# Reshaping a minibinder against a staphylococcal winged helix protein

The target is a winged helix-turn-helix transcriptional regulator from Staphylococcus, possibly just one domain of it. Its site is a mostly helical surface, with hydrophobic side chains bordered by polar and charged ones.

Target sequence: QLCNRTLKSKWVLDIIFQLKISSLSFMQLLENIDGINKRILSLTLKKLKNEDIIKLANTEDKKYYLSNYGDTIFLIICELGYWNKENF

Starting binder, 84 residues in three helices: MSFDIVIDILVFALPYVVKNIKKNYGGIDEDEVYEIVKKKLEKFIDILVDMKEDDEEDKKKAKKKLYKRIKKAIKAVVKEAAKQ

Each round makes a few swaps in the template, the best binder so far. All structures and effects on binding come from computer modelling, with nothing measured in the lab.

## Round 1

Q: Binder Y16 grazes target N84, and binder I21 grazes target W83 and F88. What do Y16→F and I21→V do?

A: Predicted binding is weaker. F16 keeps its light contact, but V21 loses touch, and a hydrogen bond and a salt bridge disappear elsewhere. Trimming peripheral residues may loosen their neighbours.

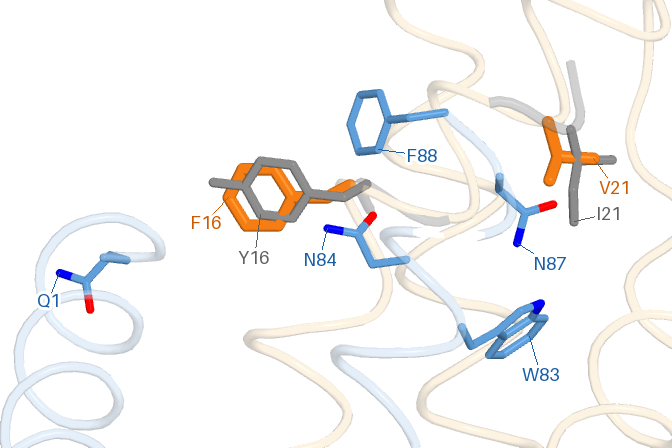
I21→V and Y16→F near target W83, N84 and F88, with old side chains gray, new ones orange and target residues blue. These views use one predicted model apiece and draw its polar contacts as dashes; the text counts only contacts that most of the models share.

## Round 2

Q: Binder F3, I9 and L14 rest on target Y69, I77 and W83, respectively. How do F3→L, I9→Q and L14→T fare?

A: They are predicted to destabilize the complex severely, and no reliable pose emerges. Putting polar groups at two hydrophobic contacts is a plausible cause.

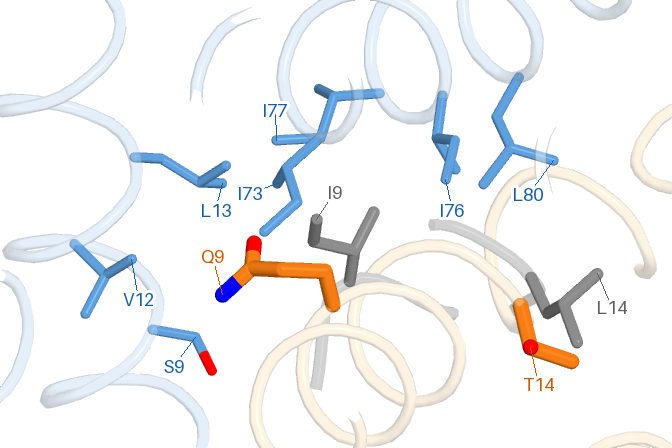
I9→Q and L14→T with target V12, L13, I77 and L80.

## Round 3

Q: Binder F3 leans on target Y69, while binder L48 sits against target Y69, T72 and I73. What follows from F3→S and L48→Q?

A: Predicted binding is far weaker, with no dependable placement of the binder. Both swaps take hydrophobic cover from target Y69, which probably matters.

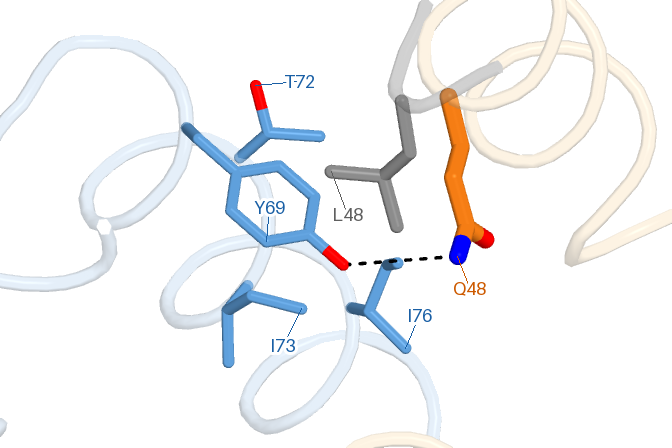
L48→Q beside target Y69, T72 and I73.

## Round 4

Q: Binder F12 covers target T6, S9 and L13, binder L41 meets target I76 and L80, and binder L48 lies by target Y69. What about F12→Q, L41→F and L48→N?

A: The set is predicted to destabilize the complex greatly, leaving the pose uncertain. Two hydrophobic contacts turn polar and a third grows bulkier, so any could be responsible.

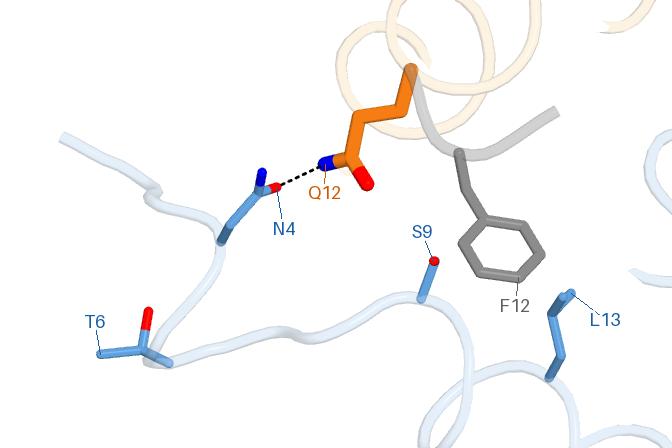
F12→Q near target T6, S9 and L13.

## Round 5

Q: Binder F12 lies over target T6, S9 and L13, binder V33 brushes target W83, and binder M51 contacts target N68 and Y69. What comes of F12→W, V33→E and M51→Y?

A: Predicted binding weakens. W12 additionally reaches target F88, Y51 keeps the old partners, and E33 has none. The binder shifts and loses its salt bridge to target K47, perhaps to accommodate the larger rings.

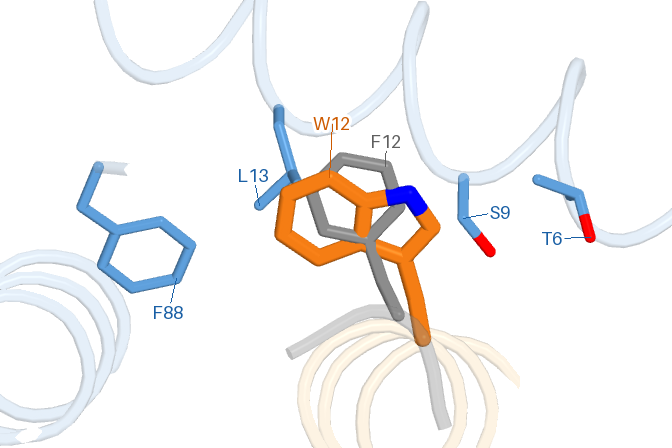
F12→W with target T6, S9, L13 and F88.

## Round 6

Q: Binder F3 touches target Y69, binder A13 touches target L80, and binder M51 spans target N68 and Y69. How does the complex take F3→Y, A13→L and M51→Q?

A: The trio is predicted to stabilize it and becomes the template. Binder L13 reaches target I77 as well as L80, while Q51 hydrogen-bonds to target T72 and the N68 backbone. Y3 only skims target Y69. Fuller packing and an amide suited to the polar rim may both contribute.

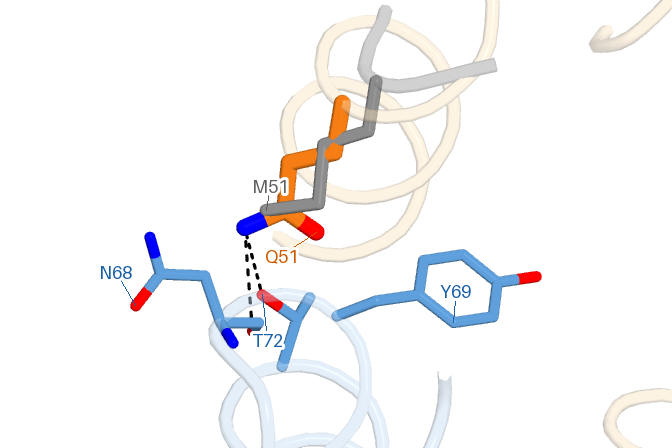
M51→Q beside target N68, Y69 and T72.

## Round 7

Q: Binder D8 forms a salt bridge with target R5, and binder Q51 bonds to target N68 and T72. What happens with D8→Y and Q51→M?

A: Predicted binding is much weaker. Y8 makes a backbone hydrogen bond with target S9 but cannot pair charges with R5. M51 rests on target N68 and Y69 without hydrogen bonds. Either polar loss could be costly.

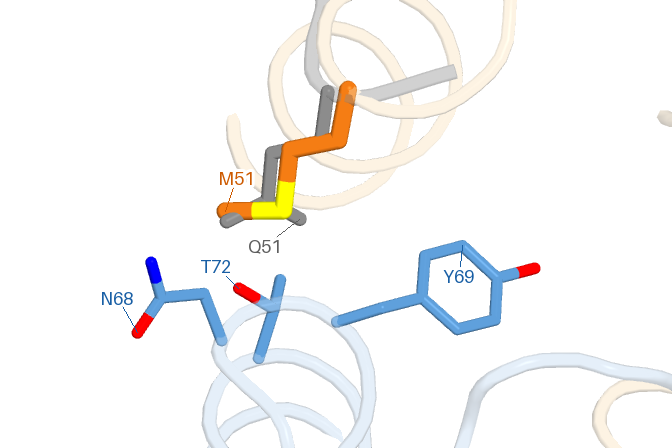
Q51→M with target N68, Y69 and T72.

## Round 8

Q: Binder M1 and D4 have no lasting contacts, while binder F44 lies on target L75, I76 and E79. What do M1→Q, D4→E and F44→Y bring?

A: Predicted binding is stronger, and all three carry forward. Y44 keeps the same partners, E4 just reaches target E51, and Q1 stays free. Binder F12 and L13 gain contact with target Y82. Tyrosine may suit this partly polar patch, though its effect is not isolated.

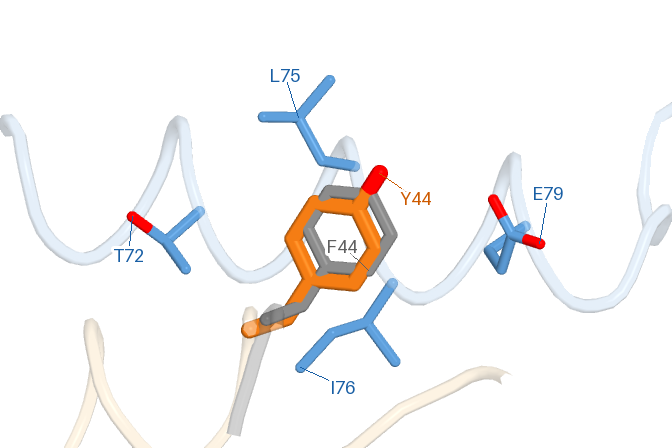
F44→Y against target L75, I76 and E79.

## Round 9

Q: Binder V17 touches target L80, binder Q51 bonds to target N68 and T72, and binder A81 is off the interface. What is the effect of V17→A, Q51→M and A81→L?

A: Predicted binding is essentially unchanged, so the template stays. A17 still meets target L80, L81 touches no target residue, and M51 gives up the hydrogen bonds. Those bonds seem dispensable here, which casts suspicion on D8→Y in round 7.

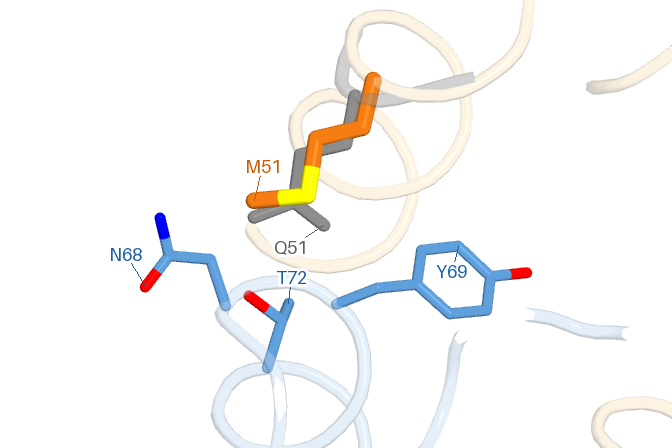
Q51→M next to target N68, Y69 and T72.

## Round 10

Q: Binder E4 grazes target E51, binder I5 nestles among target K47, L48, E51 and I53, and binder Q51 bonds to target N68 and T72. How do E4→Y, I5→N and Q51→I perform?

A: They are predicted to destabilize the complex sharply. Y4 remains peripheral, N5 loses target K47 and L48, and I51 keeps only target N68. Asparagine is probably too polar for the niche isoleucine fills.

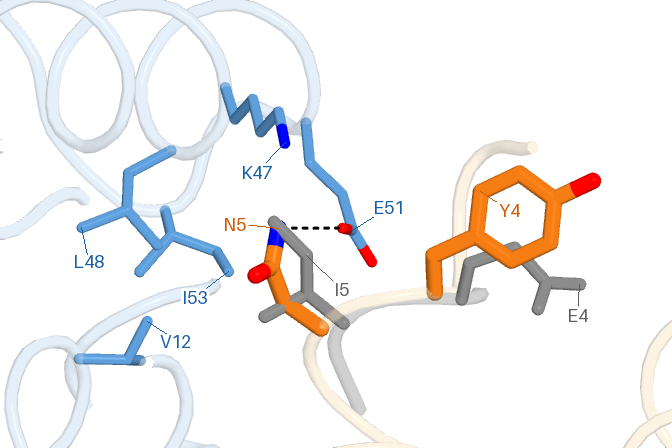
I5→N and E4→Y near target K47, L48, E51 and I53.

## Round 11

Q: Binder Y3 skims target Y69, binder I5 fills the niche by target L48 and I53, and binder Q51 bonds to target N68 and T72. What about Y3→F, I5→V and Q51→M?

A: Predicted binding is weaker. F3 settles on target Y69, V5 keeps isoleucine's partners, and M51 lacks the hydrogen bonds. Several contacts appear elsewhere, so the cause is unclear.

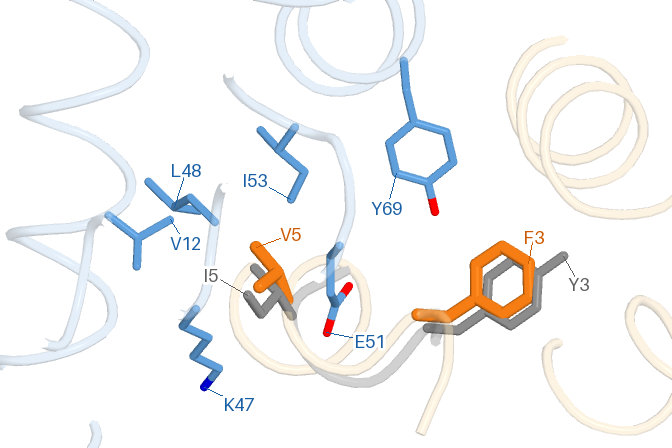
I5→V and Y3→F with target L48, E51, I53 and Y69.

## Round 12

Q: Binder I5 sits by target L48 and I53, binder D8 pairs with target R5, and binder L41 meets target I76 and L80. Where do I5→M, D8→A and L41→D lead?

A: Predicted binding is far weaker, and the binder finds no convincing position. Removing a salt bridge and placing a charge against hydrophobic residues are both likely penalties.

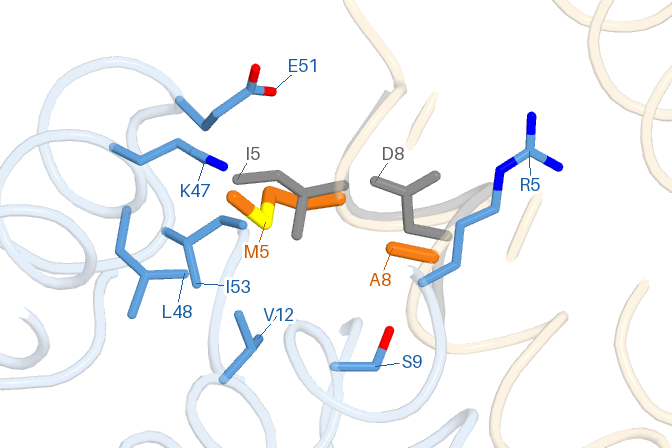
I5→M and D8→A near target R5, K47, L48 and I53.

## Round 13

Q: Binder R69 and A81, both in the third helix, make no steady target contact. What do R69→K and A81→L do?

A: The pair is predicted to stabilize the complex, giving a new template. Neither new residue touches the target, though binder E4 and I5 gain backbone hydrogen bonds with target E51. The effect is presumably indirect, perhaps through how the binder's helices sit together.

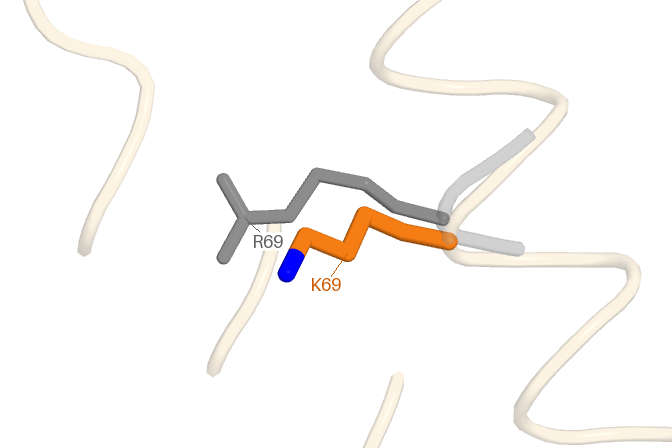
R69→K, with no target residue near enough to draw.

## Round 14

Q: Binder Y3 brushes target E51 and Y69. Binder E4 and K52 both hydrogen-bond with target E51, and K52 also leans on target Y69. How do Y3→F, E4→K and K52→E fare?

A: Predicted binding weakens greatly. F3 only grazes target Y69, while K4 and E52 lose contact. Although K4 removes a like-charge pairing, the hydrogen bonds around target E51 unravel, which probably costs more.

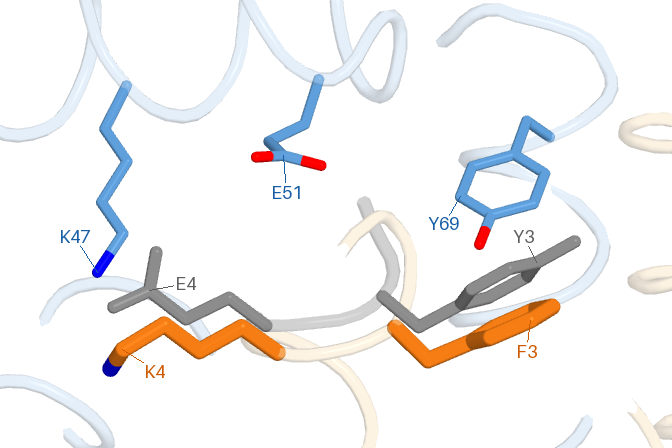
E4→K and Y3→F near target K47, E51 and Y69.

## Round 15

Q: Binder F12 covers target T6, S9 and L13, binder Y16 rests on target N87 and F88, and binder V17 touches target L80. What follows from F12→S, Y16→V and V17→W?

A: These are predicted to destabilize the complex. S12 hardly reaches target S9, V16 loses contact, and W17 still meets only target L80. One new ring apparently cannot replace the two removed.

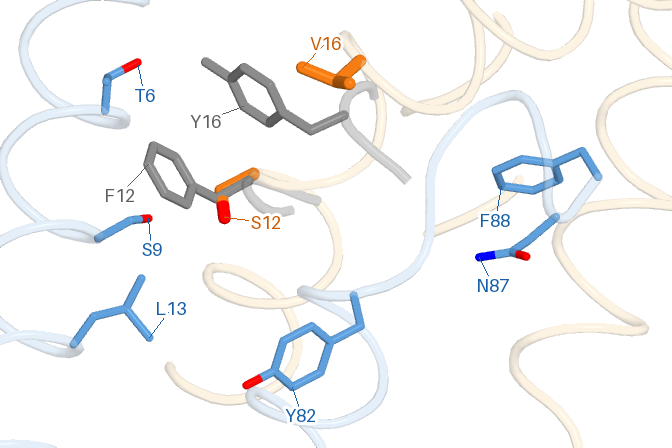
F12→S and Y16→V with target T6, S9, L13, N87 and F88.

## Round 16

Q: Binder L10 skims target I76 and L80, binder K40 skims target E79, and binder L41 presses on target L80. What comes of L10→Y, K40→R and L41→V?

A: Predicted binding is much weaker. Y10 now lies against target I76 and L80, and R40 against target W83, but V41 loses contact. Valine may be too short, or tyrosine may crowd the helices.

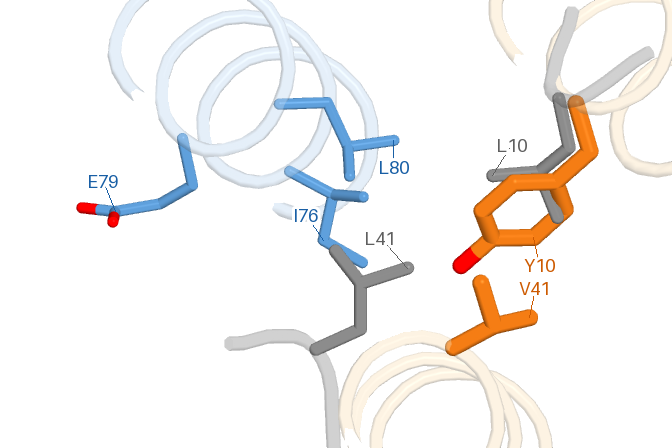
L10→Y and L41→V near target I76, E79 and L80.

## Round 17

Q: Binder S2 touches target E51, binder E4 makes a backbone hydrogen bond with it, and binder K40 grazes target E79. What about S2→N, E4→S and K40→L?

A: Predicted binding is weaker. N2 and S4 both hydrogen-bond to target E51, and L40 meets target E79 and W83. Binder L13 loses target Y82, but the contacts offer no clear explanation.

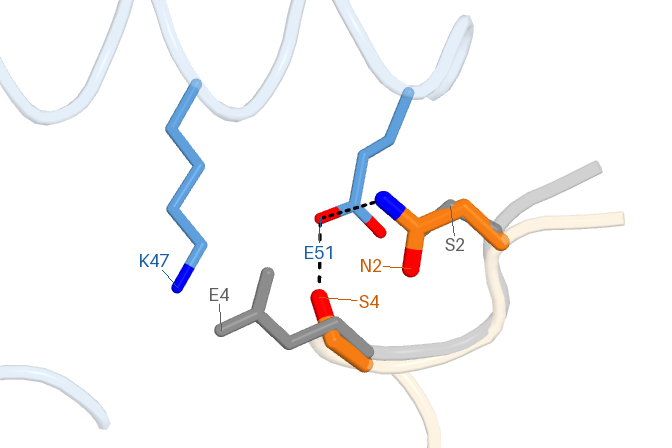
E4→S and S2→N beside target K47 and E51.

## Round 18

Q: Binder L13 contacts target I77, L80, Y82 and F88, while binder L48 and Q51 both meet target Y69 and T72. What do L13→E, L48→Q and Q51→N do?

A: They are predicted to destabilize the complex heavily. The binder adopts a different pose, with E13 and N51 out of contact and Q48 brushing target L80 and W83. Burying glutamate in a hydrophobic patch is likely too costly.

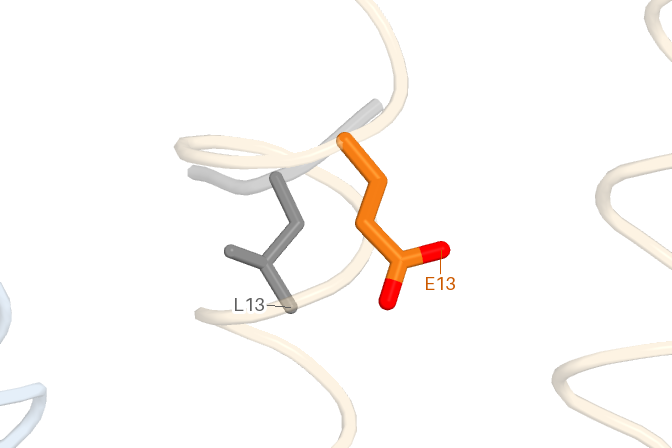
L13→E, with the old binder overlaid on the new pose and no target residue near enough to draw.

## Round 19

Q: Binder I9 meets target V12, L13 and I77, and binder L48 and Q51 share target Y69 and T72. How do I9→L, L48→Q and Q51→F perform?

A: Predicted binding is far weaker. L9 loses target I77, F51 trades hydrogen bonds for packing, and Q48 hydrogen-bonds to target Y69 and T72. Every round with a polar residue at binder position 48 fares poorly, suggesting such bonds cannot replace leucine's packing.

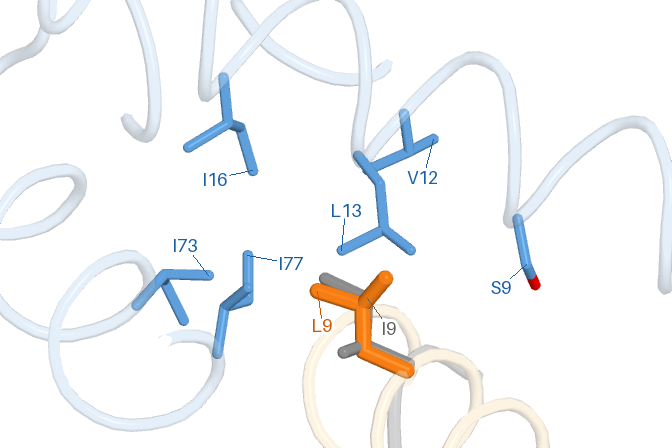
I9→L among target V12, L13 and I77.

## What this target wants

The best design is the round 13 template, combining the swaps from rounds 6, 8 and 13. Its predicted binding is far stronger than the starting binder's, and its interface is modelled with confidence.

Final binder: QSYEIVIDILVFLLPYVVKNIKKNYGGIDEDEVYEIVKKKLEKYIDILVDQKEDDEEDKKKAKKKLYKKIKKAIKAVVKELAKQ

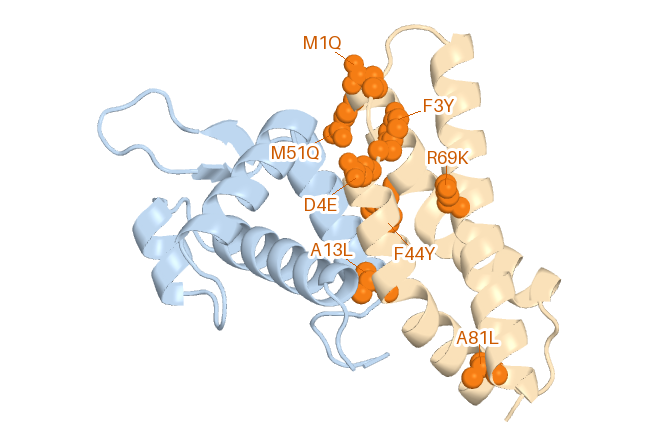
The final complex, with the target pale blue, the binder pale orange and side chains that differ from the start as orange spheres.

Because swaps come in groups, lessons about single positions remain inferences. The predictions favor aliphatic side chains in the middle of the interface: binder I5 by target L48 and I53, binder I9 and L13 around target I77, binder L41 on target L80, and binder L48 on target Y69 and T72. Aromatic rings flank them, with binder F12 over target T6, S9 and L13, binder Y16 on target F88, and binder Y44 along target L75, I76 and E79.

At the rim, the predictions favor binder D8 paired with target R5, and binder E4 and K52 hydrogen-bonding with target E51. Glutamine suits binder position 51, though methionine is tolerated in one setting. They disfavor polar or charged residues at the hydrophobic contacts, shrinking binder positions 12, 16 and 41, and removing the acid at position 8.